# Side-chain substitutions in a nanobody against a Nudix hydrolase domain-containing protein

A surface that mixes exposed hydrophobic residues with charges and free backbone groups poses a chemical problem: a binder must cover the nonpolar parts while compensating polar groups for the water they lose. The site examined here, on a Nudix hydrolase domain-containing protein from Sphingomonadales, was such a surface, and the binder was a 115-residue nanobody. All structures and binding effects were computed, and would need to be confirmed by experiment.

Target sequence: MTISTLHPKTGEPLPPAIPAATLIIYRDAPHGHQSELLMVVRAQSMAFAGGAAVFPGGKVDDADVDFASHIIKQQSLILPTDEIAARLAAIRETLEETGLALGIVGAHDPHQVAEARAMAHEAISFADICAKMRWQPDILSLTPWARWRPPLLEKRVFDTRFYLINAGNVPMEAKVDATENKSLFWGSAEQALHMADKGEIKVIFPTRRNLERLAQFDVFDAANAHALDHPVEMVMTYIDERADGKWLCIPDGHGYPVTEEHLSSAMRG

Starting nanobody: QLQLVESGGGLVQAGGSMRLSCAASRNIIDYAMGWHRQAPGKQRELVAKIDDISIYYADSVKGRFTISRDNTKNTVYLQMNSLKVEDTAVYYCAAGTEQSNKIYWGQGTQVTVSS

Predicted complex (target, then binder):
């Protein structure tokens, strides 16, 4: 599925993009004062270089849009339909990739959650899973954080929405599926950036910019308050040619403390 | 801050038609826009919603009501045909955006359908 949107400054139609959703998950730190973020990393056993680390997420499916139409009726939501679909995709992808059932009313039984994850891996729709489990997605529990889009017309481009959620001190452990070549870790944004600088993980340009922005805050409530002070507008990346080569950039004014990186460095992660 | 002002309400006979307008104080292109109504003693309910990719109608109004918008005038309309006494309510314009979970509301306009 692709969608059409308007340029936030000019009002001109943008080329079609693939909608995607990403969930930035906080938990309370067991021994410290800094909340931790959940990241997904390819298993390092396949390479000597660190695997790429990302937040949980994926494409918005047509079934997510269909489910959004149902949620609108059930909850009388006035939010844009593509926004609701993105929140559903963020919740669904988190369940599939990590086994965490966040942003869902009724999802407290770990056995039920494990069954739901298995159903999702068997291609049963998230709407059908929620119906069977008597679960209700809690769209308003997600806080909008960011929306990112590259500018290029001739390539597949993703329009990615980022959301925050607080998992609190929930005892359920995130686990990768045994058949997947991934691992999970909890850590502060500062710890993730340090691991990236040491080459223990790779962090692509959008993830690094978001970790740098998140590193300004020690706890969920501070990051959440910052998100509410920075209404989400589309961040369009662009390339700037300089004497020392090409730089990948984003505009100022979206709450990002670092807005650029040399293209050769951005590709390495 | 987005401000919404409704107009067009009043008294109409059952079977009649009425058009509500909602003027927004700024550009509405990135908003989901809609109409809610609240009859006496009832909860406010979503009647119709329009955004970039879909239009929604409550089952009670499908085929009788039409929502539309004019982005150049920052205005949303609700055309109400074949009005019934049970459509009597205060009608509120509403707007939602992906910026936050905040919903902007108008002050409301009374629609009274007499038999």
């Amino acid at each position: 599925m692709t969608i059409s949107t308007l340029h936030p400054k000019t009002g001109e139609p943008l080329p079609p993009a693939i909608p995607a959703a990403t969930l930035i998950i906080y938990r309370d730190a067991p021994h410290g004062h800094q909340s931790e973020l959940l990241m997904v990393v390819r298993a390092q056993s396949m390479a000597f270089a660190g695997g790429a680390a990302v937040f949980p997420g994926g494409k918005v499916d047509d079934a997510d849009v269909d489910f959004a139409s149902h949620i609108i009726k059930q909850q009388s939501l006035i939010l844009p339909t593509d926004e609701i679909a993105a929140r559903l995709a963020a919740i669904r992808e988190t369940l599939e990739e990590t086994g965490l059932a966040l942003g869902i009313v009724g999802a407290h039984d770990p056995h039920q959650v494990a069954e739901a994850r298995a159903m999702a891996h068997e291609a049963i729709s998230f709407a059908d899973i929620c119906a069977k489990m008597r679960w209700q997605p809690d769209i308003l529990s997600l806080t909008p954080w960011a929306r990112w889009r590259p500018p290029l017309l001739e390539k597949r481009v993703f329009d990615t929405r980022f959301y925050l959620i607080n998992a609190g001190n929930v005892p359920m452990e995130a686990k990768v599926d045994a058949t997947e070549n991934k691992s999970l870790f909890w850590g502060s944004a500062e710890q993730a950036l340090h691991m990236a600088d040491k080459g223990e993980i790779k962090v692509i340009f959008p993830t690094r910019r978001n970790l740098e922005r998140l590193a300004q805050f020690d706890v969920f409530d501070a990051a959440n308050a910052h998100a509410l002070d920075h209404p989400v507008e589309m961040v369009m990346t662009y390339i700037d040619e300089r004497a020392d080569g090409k730089w990948l950039c984003i505009p100022d004014g979206h709450g990002y403390p670092v807005t650029e990186e040399h293209l050769s460095s951005a590709m390495r992660g | 801050q987005l401000q919404l002002v409704e107009s067009g309400g009043g008294l109409v006979q059952a079977g009649g038609s009425m058009r509500l307008s909602c003027a927004a104080s700024r550009n509405i292109i990135d908003y989901a826009m809609g109409w809610h109504r609240q009859a006496p003693g009832k909860q406010r309910e979503l009647v119709a919603k329009i955004d970039d990719i879909s239009i929604y109608y409550a089952d009670s109004v499908k085929g009788r009501f039409t929502i539309s918008r004019d982005n150049t005038k920052n205005t949303v309309y609700l055309q109400m045909n074949s009005l019934k006494v049970e459509d009597t309510a205060v009608y509120y314009c509403a707007a939602g955006t992906e910026q936050s979970n905040k919903i902007y509301w108008g002050q409301g306009t009374q629609v009274t359908v007499s038999s």

Residues were numbered sequentially along each chain, without an antibody scheme. In the starting model, binder A32, H36 and I103 gathered around the target loop I78 to P80. CDR2 met target I72, K73, T81 and D82, while CDR3 reached target R87, R147, R161 and P231. Each design was compared with its parent, the best design up to that point.

## Q99->N

In simulations of the complex, the Q99->N variant was predicted to bind more favorably than the parent. Glutamine at this CDR3 position had rested against target P231. Asparagine kept that contact, added packing on V232 and formed a backbone-to-backbone hydrogen bond with it, perhaps because the shorter side chain let the loops approach. The substitution was carried forward.

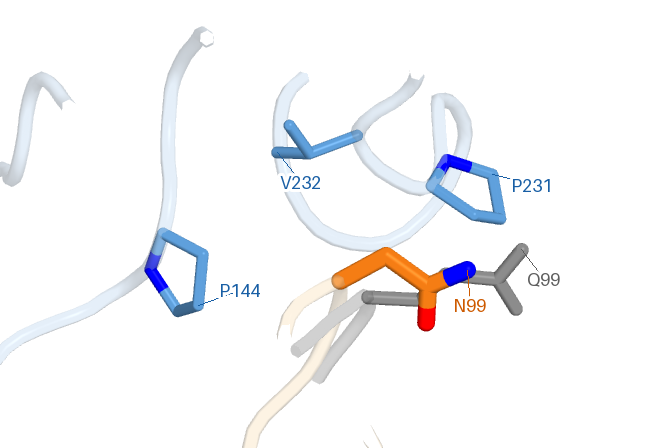
Q99->N beside target P144, P231 and V232, with the old side chain gray, the new one orange and target residues blue. Here and below, any dashes link polar atoms that lie close in one sampled model; the discussion ignores those that don't recur across predictions.

## Y56->R and S100->I

Of the parent and the variant with Y56->R and S100->I, the parent was predicted to be by far the better binder. Y56 in CDR2 had lain against target I72 and K73, and S100 in CDR3 had grazed target L79, R87 and P144. The variant could not be placed reliably. Arginine near a lysine, or crowding by isoleucine, could have been responsible.

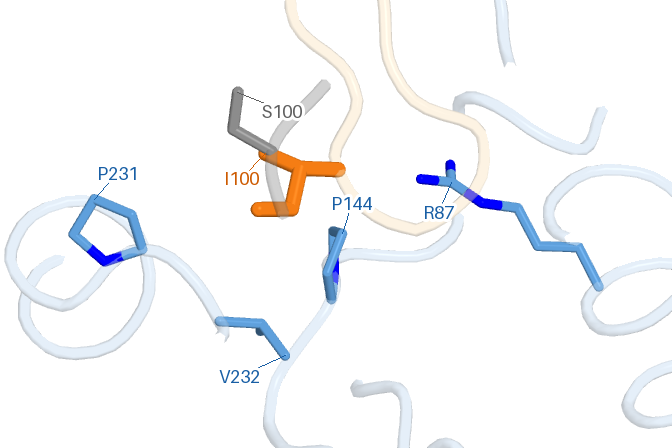
S100->I, overlaid on the parent's pose, with target R87, P144, P231 and V232.

## A95->Y and K102->R

Together, A95->Y and K102->R were expected to leave the nanobody better able to bind. Before and after, CDR3 position 95 only brushed target I78 and position 102 had no persistent partner. Some contacts elsewhere disappeared, including a backbone hydrogen bond from binder G96 to target I78, so the contacts did not explain the gain. Both substitutions were retained.

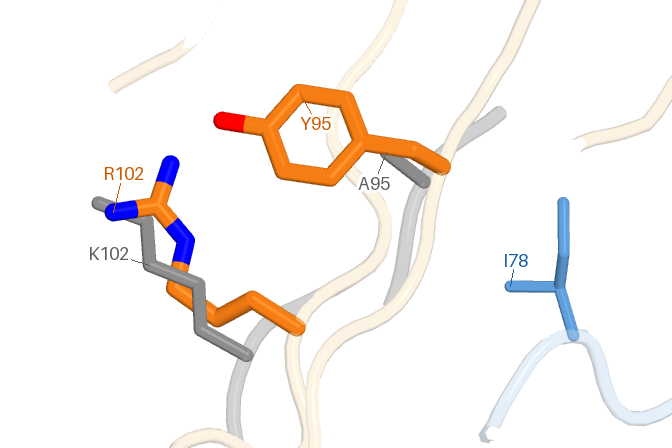
A95->Y and K102->R with target I78.

## Y95->A and S100->Y

In silico, Y95->A with S100->Y lowered the predicted affinity. The new tyrosine reached target P231, but neighboring binder N101 lost its packing on target L140, and position 95 remained marginal to the interface. Either bulk at 100 or removal of the ring at 95 might have unsettled CDR3.

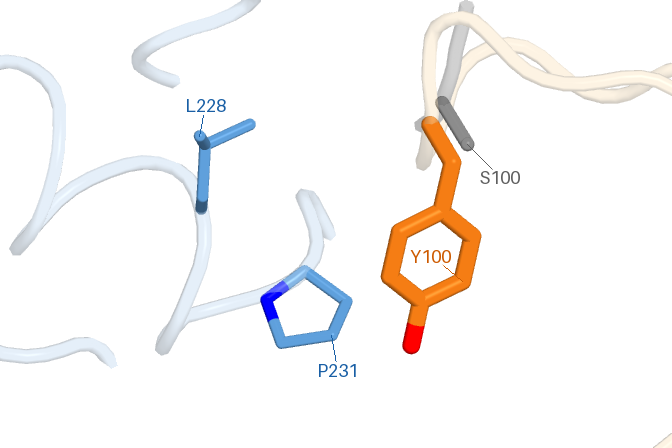
S100->Y with target L228 and P231.

## G96->V

After G96->V, the binder was predicted to hold the target more loosely than the parent did. Glycine in CDR3 had skimmed target I78 and P80, whereas valine packed against both and L79. Binder A32, however, lost its contacts with target I78 and L79, suggesting that the added bulk displaced existing packing.

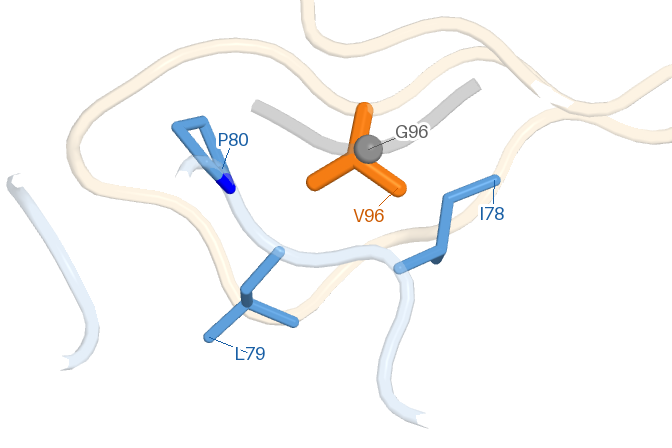
G96->V with target I78, L79 and P80.

## I53->E and Y95->A

I53->E with Y95->A made for a far worse predicted binder. I53 in CDR2 had covered target M1, T81 and D82. Glutamate kept only D82, bringing two negative charges together, and the pose shifted. Repulsion was a plausible cause, although alanine at 95, still just grazing target I78, may have contributed.

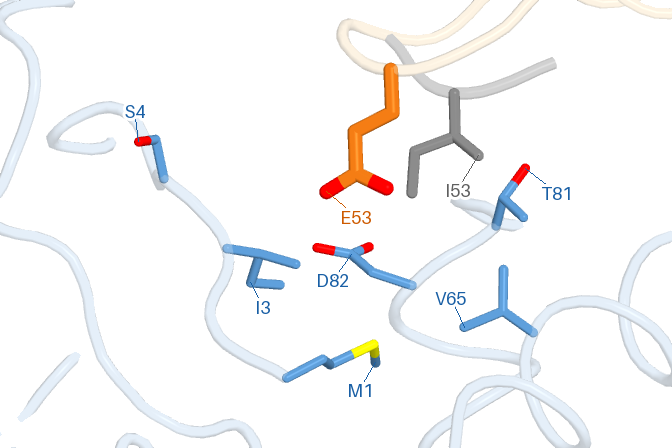
I53->E with target M1, I3, S4, V65, T81 and D82.

## G34->M and Y56->E

In simulations, the variant with G34->M and Y56->E was predicted to bind far less favorably than the parent. No dependable complex emerged. Methionine may have lacked room where G34 in CDR1 had lightly touched target I78, and glutamate removed the ring that had covered target I72 and K73. Both designs replacing Y56 had now fared badly, but neither isolated it.

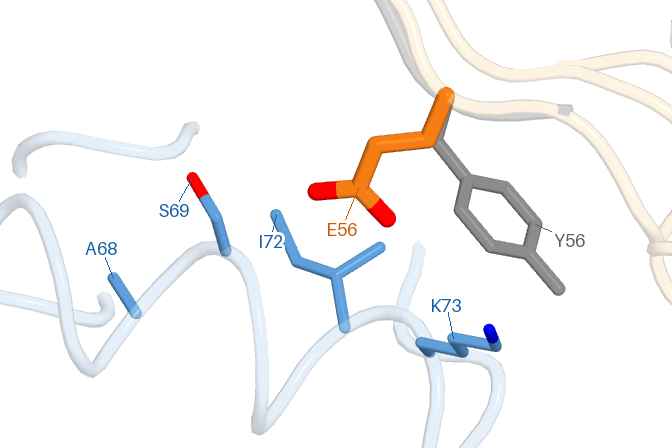
Y56->E, overlaid on the parent's pose, with target A68, S69, I72 and K73.

## N99->L

Between the parent and the N99->L variant, the calculations strongly favored the parent. Asparagine had packed against target P231 and V232, while leucine yielded no well-defined binding mode. Although these partners were nonpolar, the results with glutamine and leucine suggested that the position suited a short, polar side chain.

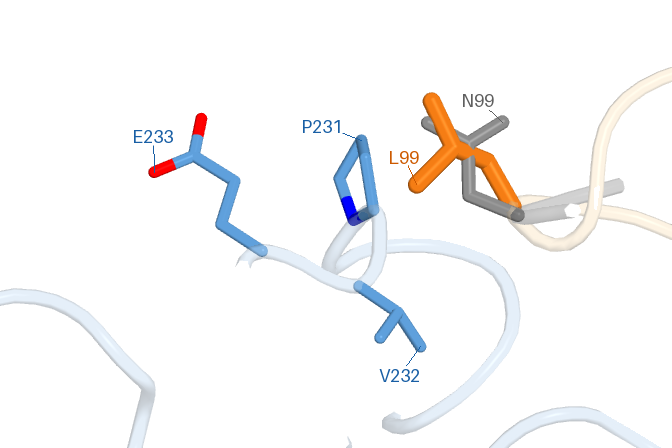
N99->L with target P231, V232 and E233.

## S54->D

S54->D was predicted to leave the nanobody less able to bind. This CDR2 residue exchanged a hydrogen bond to target T81 for one to target S69. The new bond may not have repaid the loss of the old one and the cost of partly desolvating a carboxylate.

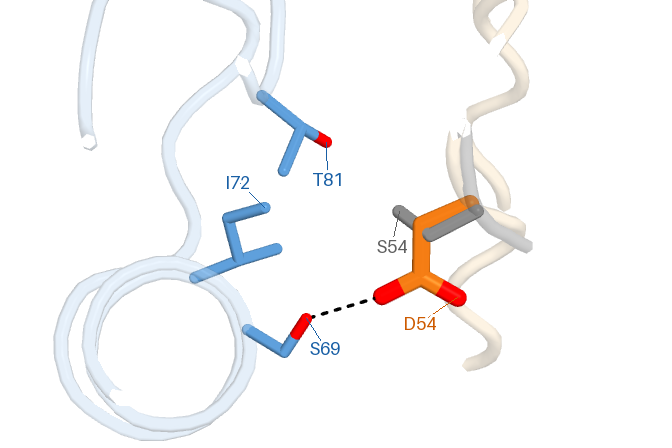
S54->D with target S69, I72 and T81.

## T97->V

In silico, T97->V reduced the expected affinity. Both residues made only glancing contact with target L79 and P80, so the contacts offered no explanation. Because valine resembles threonine in shape, the hydroxyl may have mattered for the solvation or conformation of CDR3.

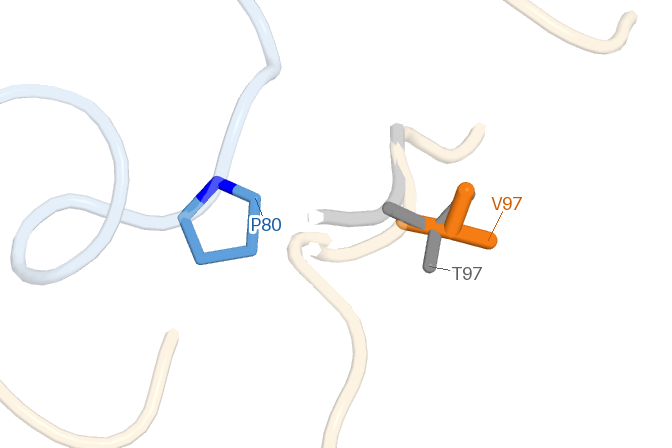
T97->V with target P80.

## A32->Q

After A32->Q, the binder was expected to hold the target far more loosely than the parent did. The CDR1 alanine had fitted against target I78, L79 and P80, and the variant had no credible placement. A site that accommodated a methyl group probably lacked space for a long, polar side chain.

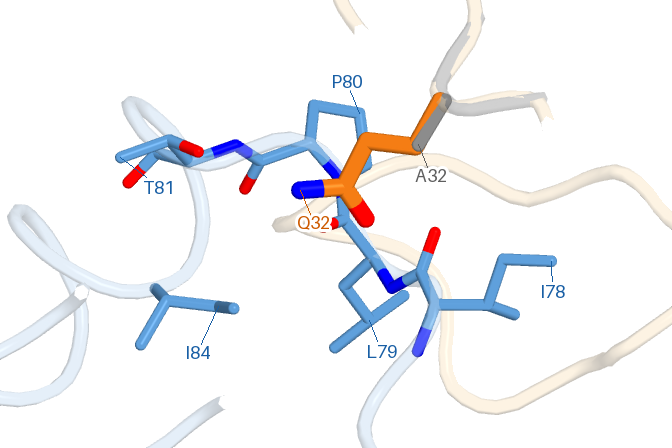
A32->Q, overlaid on the parent's pose, with target I78, L79, P80, T81 and I84.

## K49->R and G96->D

K49->R with G96->D was predicted to make for a much poorer binder. K49 in CDR2 had packed against target I72, L77 and I78 and hydrogen-bonded to T81 and the L79 backbone. The variant adopted a different pose, with R49 at target S45 and A47, and D96 at target M46 and A47. Either the broader guanidinium or a charge replacing glycine beside target I78 and P80 could have disrupted the original fit.

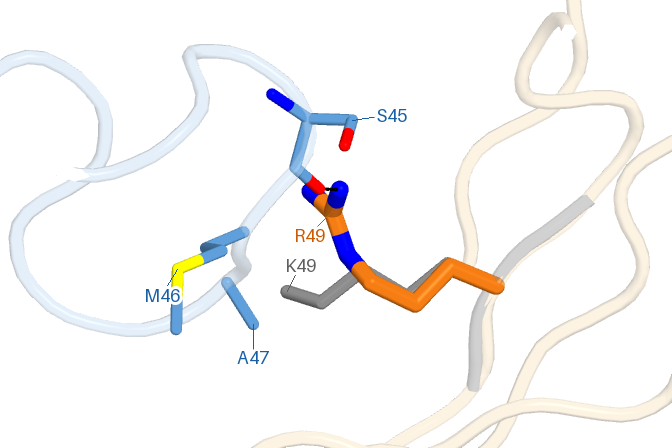
K49->R, with the parent overlaid on the new pose, beside target S45, M46 and A47.

## N101->E

From simulations, the N101->E variant was expected to bind much less favorably than the parent. N101 in CDR3 had hydrogen-bonded to target R87 and the backbone of L140 and L142. Despite the nearby arginine, glutamate gave no trustworthy complex, possibly because it is longer and its carboxylate cannot donate hydrogen bonds.

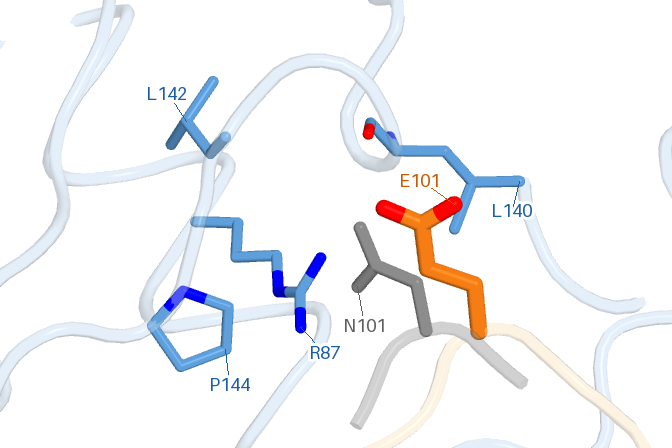
N101->E with target R87, L140, L142 and P144.

## Y95->I

Of the parent and the Y95->I variant, the better predicted binder was the parent. Isoleucine, like tyrosine, scarcely reached target I78, but binder A32 lost its packing there. Tyrosine may therefore have supported the binding surface indirectly, consistent with the earlier designs that exchanged it with alanine.

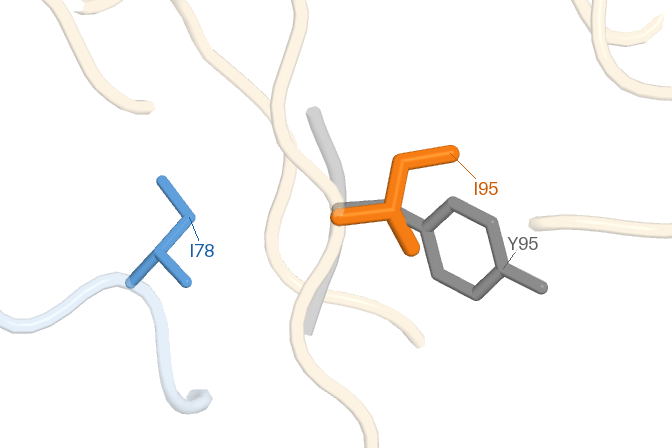
Y95->I with target I78.

## E98->Y

E98->Y was predicted to leave the nanobody far better able to bind. Glutamate in CDR3 had formed salt bridges with target R147 and R161, but lay close to target E83. Tyrosine packed against target E83, R147 and V232 and hydrogen-bonded to the V232 backbone. Binder N27 and D30 also gained contacts with target L6 and T5, respectively. Broader packing and relief of repulsion apparently outweighed the lost salt bridges, and this design became the parent.

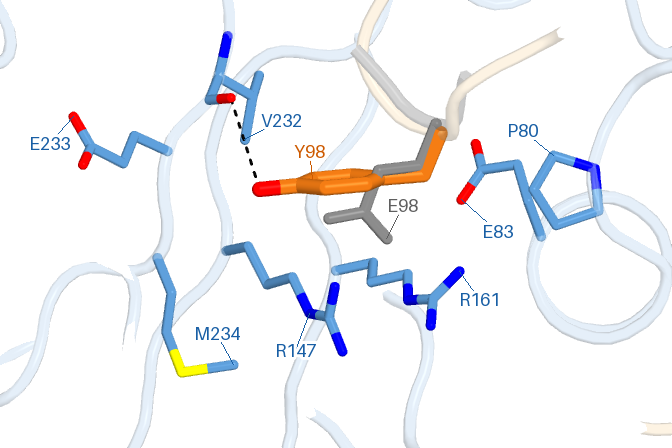
E98->Y with target P80, E83, R147, R161, V232, E233 and M234.

## I53->H

In silico, I53->H was expected to lower affinity. Histidine preserved the packing on target T81 and D82 and added a hydrogen bond to D82, but binder Y98 lost its bond to the target V232 backbone. Taken with the glutamate design, this suggested that position 53 preferred a nonpolar side chain.

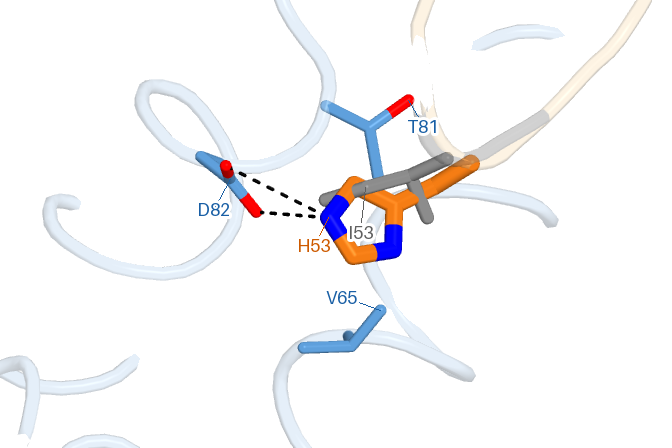
I53->H with target V65, T81 and D82.

## D51->K and Y98->N

After D51->K and Y98->N, the computed hold on the target was far looser than the parent's. D51 in CDR2 had hydrogen-bonded to the side chain and backbone of target T81, and Y98 had spanned target E83, R147 and V232. The variant could not be positioned with confidence. Lysine cannot accept those bonds and asparagine lacks the ring's reach, so either might have been responsible.

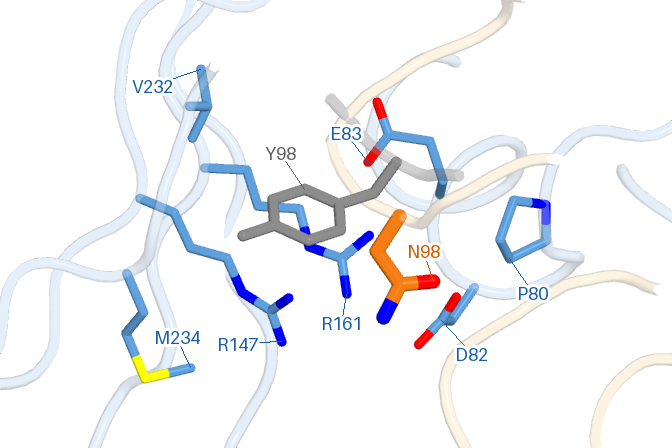
Y98->N, overlaid on the parent's pose, with target P80, D82, E83, R147, R161, V232 and M234.

## A95->Y, E98->Y, Q99->N and K102->R in combination

The best design overall carried these four CDR3 substitutions. It was predicted to bind far better than the starting nanobody, with a confidently modelled interface.

Final nanobody: QLQLVESGGGLVQAGGSMRLSCAASRNIIDYAMGWHRQAPGKQRELVAKIDDISIYYADSVKGRFTISRDNTKNTVYLQMNSLKVEDTAVYYCAYGTYNSNRIYWGQGTQVTVSS

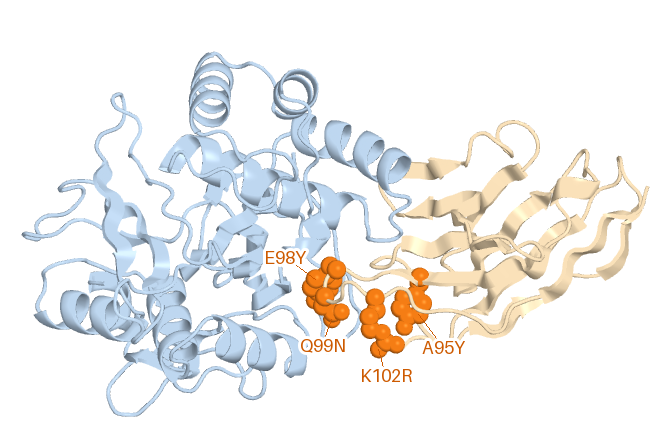
The final complex, with the target pale blue, the binder pale orange and side chains that differ from the start as orange spheres.

The predictions favored a binder that fitted closely around target I78 to T81, with small residues at binder positions 32 and 96 and hydrogen bonds from K49, D51 and S54. Nonpolar I53 and aromatic Y56 flanked this network, although the evidence for K49, D51 and Y56 came only from paired substitutions. In CDR3, the predictions favored tyrosine at 98 against the target's mixed charges, and short amides at 99 and 101 beside exposed target backbone. Binder Y95 and T97 were preferred despite little direct contact. The models argued against added bulk at binder positions 32 and 96 beside the target's hydrophobic loop, new carboxylates at 54, 101 and probably 53, and aliphatic replacements at 95, 97 and 99.